The target is a four helix bundle protein from bacteria.

Target sequence: MFDFEKFEVYKKAKLFFNDITTFLEESKRLNNRISDQLYRAALSIPLNIAEGAGRYSKPDKRNFYTIARGSVFECTAIIDILHDKDMLSQNQKEEYYNKLEELSKMLSGLINSLR

Starting nanobody, numbered sequentially along the chain: QVKLEESGGGLVQAGGSLRLSCAASGSTSDIFRMGWFRQAPGKEREFVADITSYNGRTYYADSVKGRFTIYRDNYKNTVYLQMNSLKPEDTAVYYCNAFLLSDLEHYWGQGTQVTVSS

This is the structural model for those sequences.
Amino acid sequence: MFDFEKFEVYKKAKLFFNDITTFLEESKRLNNRISDQLYRAALSIPLNIAEGAGRYSKPDKRNFYTIARGSVFECTAIIDILHDKDMLSQNQKEEYYNKLEELSKMLSGLINSLR
Amino acid sequence: QVKLEESGGGLVQAGGSLRLSCAASGSTSDIFRMGWFRQAPGKEREFVADITSYNGRTYYADSVKGRFTIYRDNYKNTVYLQMNSLKPEDTAVYYCNAFLLSDLEHYWGQGTQVTVSS
């Protein structure tokens, strides 16, 4: 049942990471520290999903999916900060937030299924 | 598809050492983790150790911590399990495992027997 769902959230997390790398490559005015932090947080999402999917026990799986969801929240906060600094548009913020919310909901479903 | 080939098992006296090898061939760039599980007769298969490809992080079962070391040869796509201070309770069939990103599934080798005599 959840084998399909874990693979779908992993694919969507990779697509989001690709979107973020494209944004960072096009955003030459961003501070290196902020860019690096967003890059790492965005990359952490698919990596922790893969970690959880590969673990054997339910508690280990749940732990890594929870870390992935935490990285979704970190990306959300960084996008908000960048918008406040006029480094991305309202439309870009809304697009990223829609993707991050979808990821958060899917991860919460996976986490809850492992109670 | 990935193919896993174990080697290095055998008979050894308690306190001795063995090194297991697992060579991966085929779609090796998709491997996220490689590691070892073991199964003694009449018991459940249990985790022994693994190593994550992208960062080299290792994990060990408590029962083998400090005695076993897992490491990877980057050029040969081979994972090793150095088993020191072996005990009769380590007697089992040892299975190589790979977890692939392409489908998020586990793949297994055929197993290699380790027998530790007291």

All structures here are computed rather than measured, and every change in binding reflects how a structure prediction model scores that variant's interface.

## Mutant 1

How does p.Phe99Asn, in the binder's CDR3, compare with the starting design, which is the first template?

It comes out far behind in the prediction. Phe99 rests against the target's Ala53 and Gly54, whereas with Asn99 the model cannot place the binder confidently. Such small target residues leave a shallow surface that a flat ring can cover, and a short polar amide is probably a poor substitute. The template keeps Phe99.

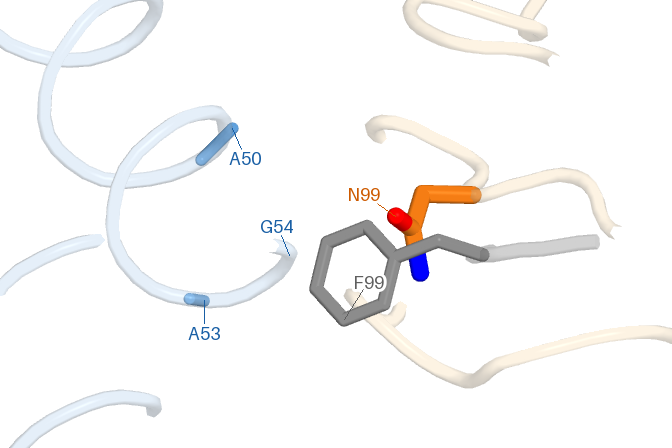
The p.Phe99Asn edit near target Ala50, Ala53 and Gly54, with the old side chain gray, the new one orange and target residues blue. Each close-up shows one of several predicted models, with close polar atoms joined by dashes; the text counts only contacts that most of the models share.

## Mutant 2

What happens when p.Ser53Tyr and p.Gly56Asp are made together in CDR2?

The pair is superior by the score and enters the template. Neither position holds a steady target contact before or after. Elsewhere, binder Arg33 gains a hydrogen bond to the backbone of target Gly54, and the binder's framework Phe47 settles against target Tyr56. The effect may be indirect, through the shape of the loop, and neither edit can be credited alone.

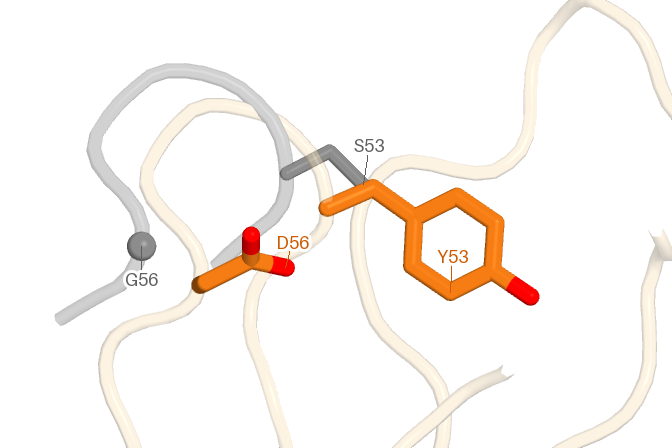
The p.Ser53Tyr and p.Gly56Asp edits, with no target residue close enough to draw.

## Mutant 3

Where does p.Asp30Glu, in CDR1, leave the design?

It finishes about level with the template in the prediction. The edit keeps the negative charge and lengthens the side chain by one carbon. Neither residue steadily touches the target, which probably explains the indifference. Asp30 stays.

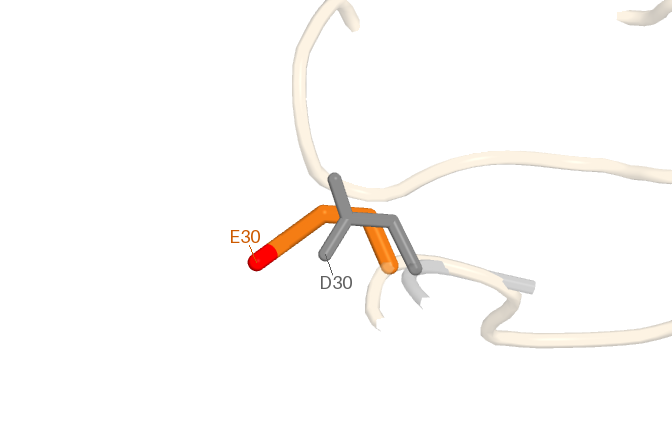
The p.Asp30Glu edit, with no target residue in drawing range.

## Mutant 4

How does the CDR3 edit p.His106Tyr fare?

By the score it is inferior, so His106 remains. The histidine lies against target Gly54 and Tyr56 and hydrogen bonds to the Gly54 backbone. Tyrosine preserves all of this and adds a hydrogen bond to the backbone of target Arg55. These contacts do not explain the decline, and they show that an extra hydrogen bond need not improve a design.

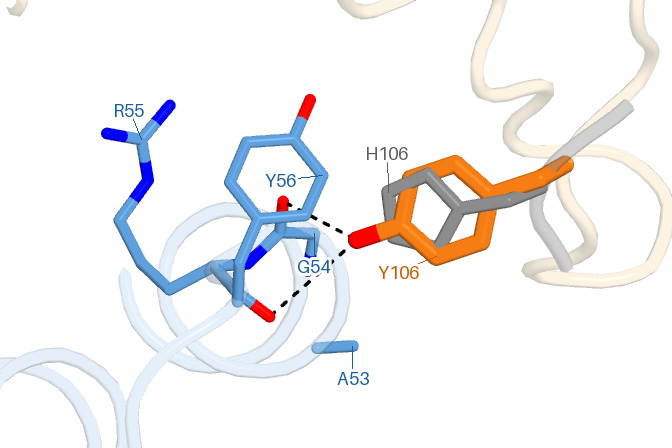
The p.His106Tyr edit beside target Ala53, Gly54, Arg55 and Tyr56.

## Mutant 5

What is the effect of p.Arg33Ala in CDR1?

This mutant comes out ahead in the prediction and becomes the template. Arg33 forms a salt bridge with target Glu51 and a hydrogen bond to the Gly54 backbone, but it also sits near the target's Arg55, another positive charge. Ala33 makes no steady contact. Meanwhile, binder Tyr59 gains packing against target Arg55 and Phe64, and binder Leu104 against target Ala50. Relief from repulsion or crowding plausibly outweighs the lost bonds.

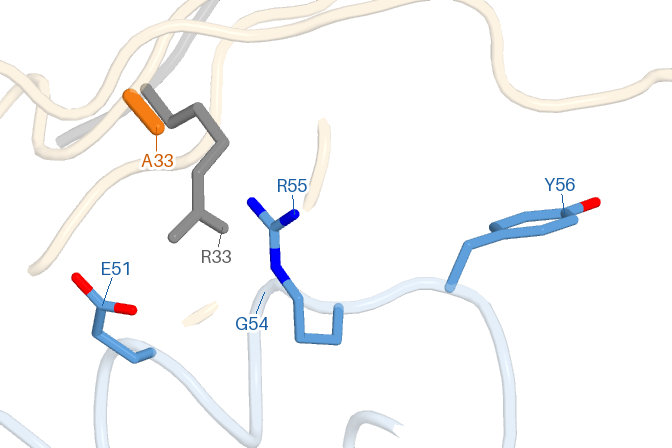
The p.Arg33Ala edit with target Glu51, Gly54, Arg55 and Tyr56.

## Mutant 6

What follows from combining p.Phe32Glu in CDR1 with p.Phe99Trp in CDR3?

The combination falls far behind in the prediction and is dropped. In the template, Phe32 lies on target Ala50 and Glu51, and Phe99 on target Ala53 and Gly54. The mutant has no reliable placement. Glutamate could repel target Glu51, and tryptophan could be too bulky for its site, but their effects cannot be separated here.

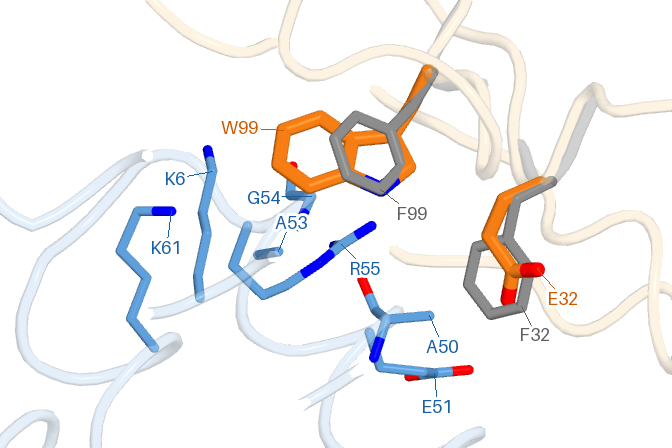
The p.Phe32Glu and p.Phe99Trp variant laid onto the template's pose, with target Lys6, Ala50, Glu51, Ala53, Gly54, Arg55 and Lys61.

## Mutant 7

How does the score respond to p.Leu101Tyr in CDR3?

The mutant is inferior, and the template keeps Leu101. Leucine nestles against target Tyr10, while tyrosine only grazes target Phe7 and Tyr10. Binder Tyr59 also loses its packing on target Arg55. The longer, rigid ring seems unable to settle where the branched side chain fits.

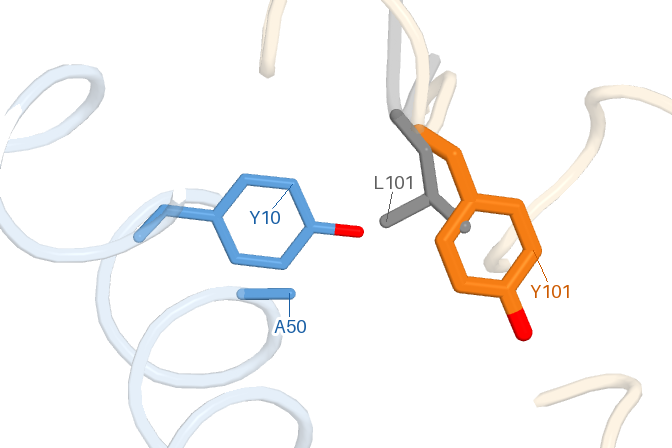
The p.Leu101Tyr edit next to target Tyr10 and Ala50.

## Mutant 8

What does p.Phe32Ile do on its own in CDR1?

It puts the design far behind in the prediction, so Phe32 stays. The ring's contact with target Ala50 and Glu51 gives way to a complex the model cannot settle on. Since isoleucine is also hydrophobic, the site probably depends on the reach and flat face of phenylalanine as well as its nonpolar character.

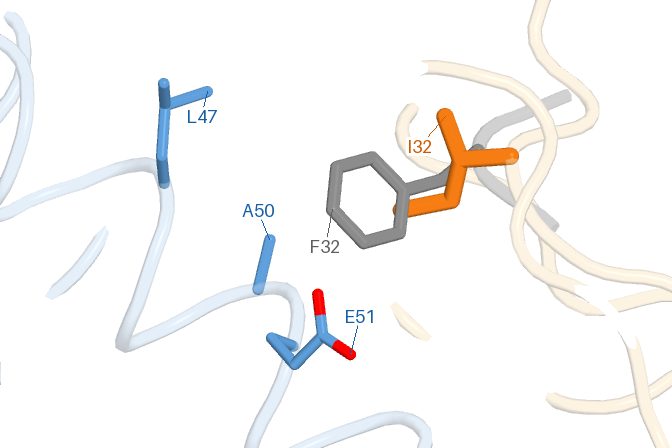
The p.Phe32Ile edit near target Leu47, Ala50 and Glu51.

## Mutant 9

How does p.Leu104Ser, in CDR3, compare with the template?

It is far inferior by the score and is discarded. Leu104 fits among target Lys6, Phe7, Tyr10, Ala50 and Ala53, and its backbone hydrogen bonds to Lys6. With serine, no dependable binding arrangement emerges. Serine could in principle make the same backbone bond, so the likely cause is the loss of a side chain that fills this largely hydrophobic hollow.

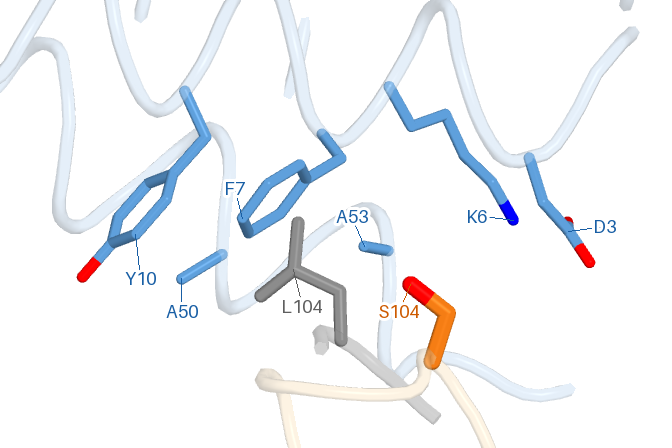
The p.Leu104Ser edit among target Asp3, Lys6, Phe7, Tyr10, Ala50 and Ala53.

## Mutant 10

What comes of p.Ser102Tyr in CDR3?

The prediction is essentially a tie, and Ser102 is retained. Both serine and tyrosine merely brush target Phe7, so the added ring finds little to do. Binder Tyr59 gains a hydrogen bond to target Glu51 while binder Leu104 loses contact with target Ala50, shifts that may offset each other.

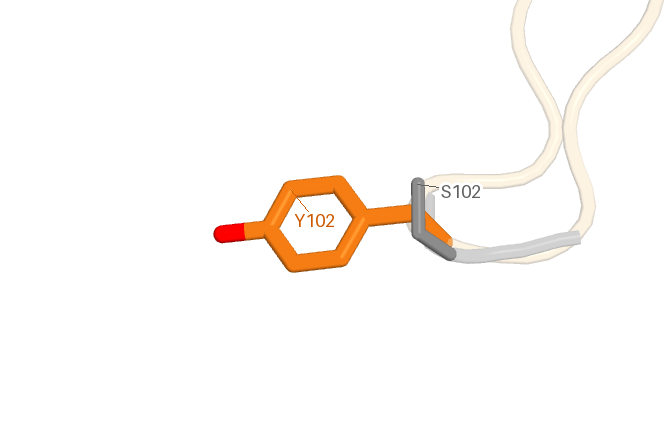
The p.Ser102Tyr edit, with no target residue near enough to show.

## Mutant 11

Where does the CDR2 edit p.Arg57Tyr land?

It comes out behind in the prediction, leaving Arg57 in place. In the template this arginine forms a salt bridge with target Glu51, whereas neutral tyrosine makes no lasting contact. Losing the charge pair is the likely cost. The contrast with binder Arg33 suggests that an arginine's value depends on what else surrounds it.

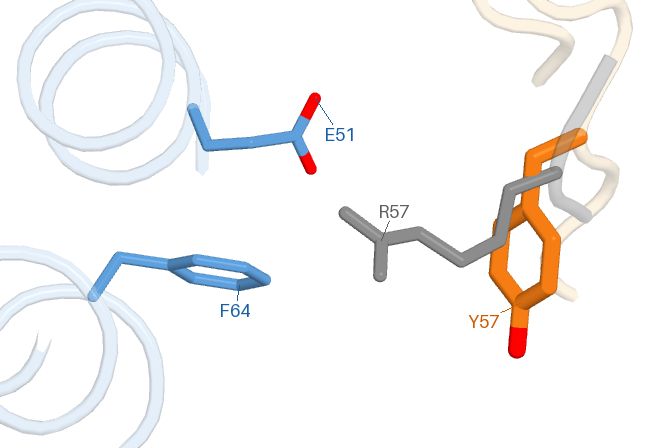
The p.Arg57Tyr edit with target Glu51 and Phe64.

## Mutant 12

How do p.Phe32Gln in CDR1 and p.Phe99Leu in CDR3 perform together?

By the score they are far inferior, and neither is kept. The rings that cover target Ala50, Glu51, Ala53 and Gly54 are both gone, and the binder's position becomes uncertain. Glutamine is polar and leucine offers less surface, so either could be responsible. The result fits a need for phenylalanine at these sites without isolating either edit.

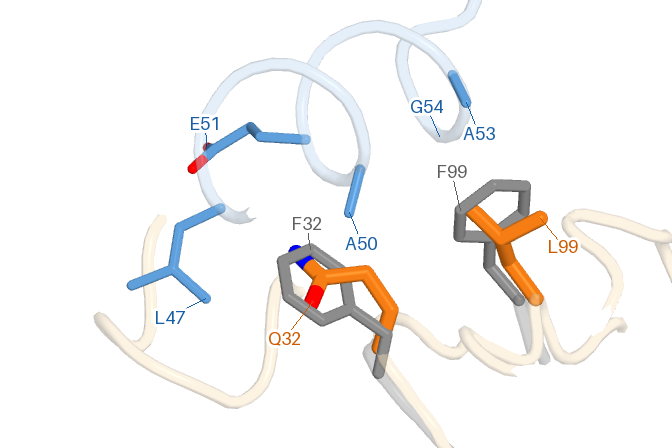
The p.Phe32Gln and p.Phe99Leu edits near target Leu47, Ala50, Glu51, Ala53 and Gly54.

## Mutant 13

What is the result of p.Asn55Leu in CDR2?

The mutant comes out behind the template in the prediction, and Asn55 stays. Neither side chain has a steady partner on the target, so the contacts offer no explanation. Asparagine often supports tight turns, and leucine might disturb the loop, but that is conjecture.

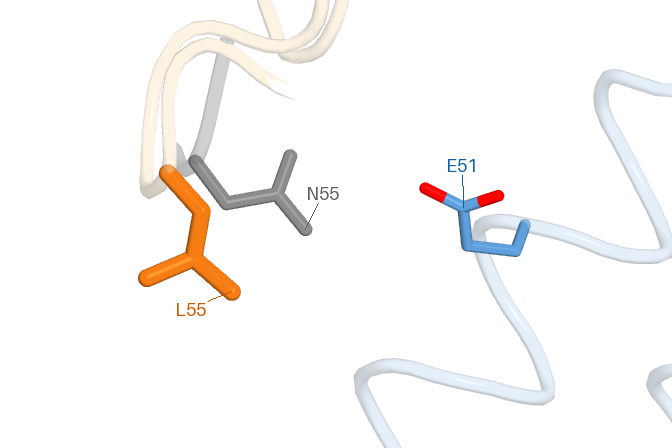
The p.Asn55Leu edit, with target Glu51 drawn.

## Mutant 14

How does p.Leu101Phe fare in CDR3?

It is inferior by the score, so Leu101 is kept. Leucine's packing on target Tyr10 gives way to glancing contact with target Phe7, Tyr10 and Leu47. Phenylalanine lacks tyrosine's hydroxyl yet also loses ground, which points to ring size or shape as the shared problem.

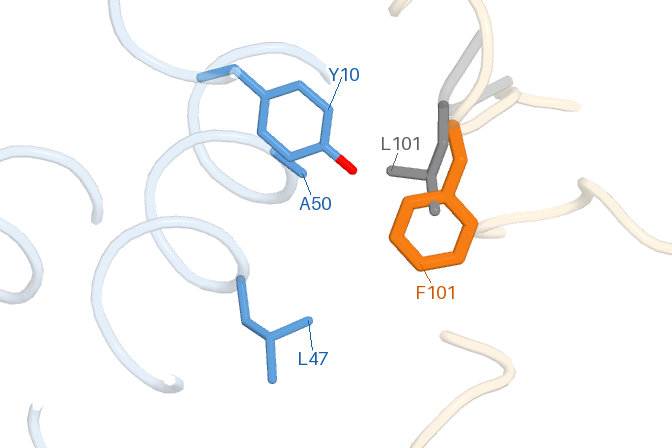
The p.Leu101Phe edit beside target Tyr10, Leu47 and Ala50.

## Mutant 15

What happens when p.Tyr54Lys in CDR2 accompanies p.Leu101Tyr in CDR3?

The design drops far behind in the prediction, and the template is unchanged. Binder Tyr54 normally leans on target Leu47, and Leu101 on target Tyr10, but the model finds no convincing fit for this mutant. Because p.Leu101Tyr alone costs less, lysine probably adds to the damage by putting a charge beside a nonpolar partner, although it is not tested alone.

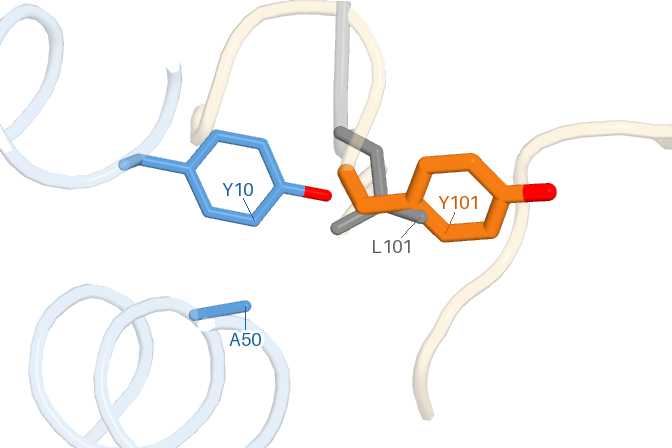
The p.Leu101Tyr edit of this pair, with target Tyr10 and Ala50.

## Mutant 16

What does p.Tyr59Ala, in CDR2, do to the score?

The mutant is inferior, and Tyr59 remains. The tyrosine ring lies against target Arg55 and Phe64, while alanine only just reaches Arg55. Aromatic rings pair well with both arginine and other rings, and a methyl group is probably too small to replace that surface.

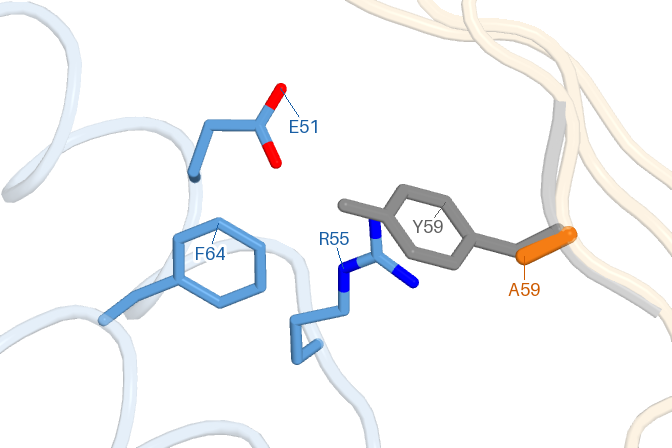
The p.Tyr59Ala edit near target Glu51, Arg55 and Phe64.

## Mutant 17

How does the CDR2 edit p.Thr52Val compare with the template?

It comes out ahead in the prediction and is carried forward. Threonine lightly touches target Glu51, and valine lightly touches both Glu51 and Arg55. Binder Tyr59 gains a hydrogen bond to Glu51. Swapping a hydroxyl for a methyl at nearly constant size may help the neighbors settle. That bond also appears in mutant 10 without an overall gain, so it is unlikely to be the whole explanation.

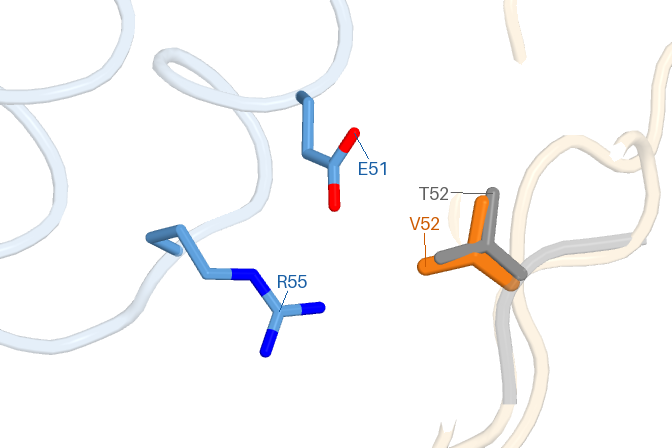
The p.Thr52Val edit beside target Glu51 and Arg55.

## What this target wants

The best design carries p.Arg33Ala, p.Thr52Val, p.Ser53Tyr and p.Gly56Asp. It comes out far ahead of the start in the prediction, with a moderately confident modelled interface.

Final sequence: QVKLEESGGGLVQAGGSLRLSCAASGSTSDIFAMGWFRQAPGKEREFVADIVYYNDRTYYADSVKGRFTIYRDNYKNTVYLQMNSLKPEDTAVYYCNAFLLSDLEHYWGQGTQVTVSS

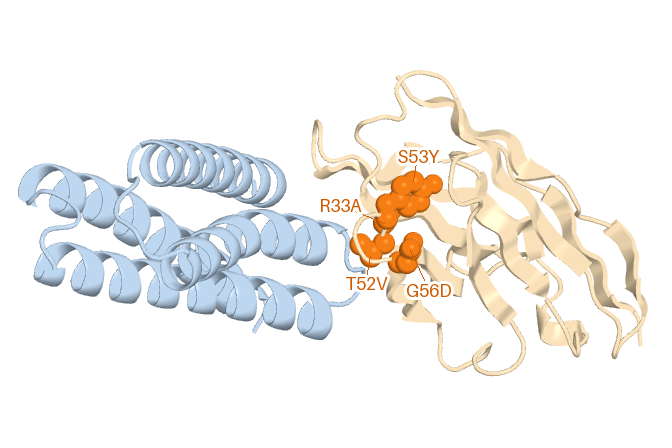
The whole final complex, with the target pale blue, the binder pale orange and side chains that differ from the start as orange spheres.

On the target's helices, the predictions favor well-fitted hydrophobic side chains. Binder Phe32 and Phe99 lay their rings over target Ala50, Glu51, Ala53 and Gly54, and Leu104 fills the hollow by target Lys6, Phe7 and Tyr10. Single substitutions at these three binder positions bring large predicted losses. Leucine suits binder position 101, against target Tyr10, better than either aromatic tried, and binder Tyr54 appears worth keeping against target Leu47.

Around the target's Arg55 and Tyr56 loop, the predictions favor binder Tyr59, which meets target Arg55, Phe64 and Glu51, and histidine over tyrosine at binder position 106. The binder's Phe37 and Phe47 pack against target Tyr56 and its Asp50 forms a salt bridge with target Arg55, though none of these is tested by an edit.

Nearby, the predictions favor small nonpolar residues at binder positions 33 and 52, Tyr53 and Asp56 as a pair, and keeping Asn55 and Arg57, although the Arg57 salt bridge is not seen in the final model. They argue against an arginine at binder position 33 near target Arg55, a ring at position 101, and smaller or polar replacements for the binder's Phe32, Phe99 and Leu104.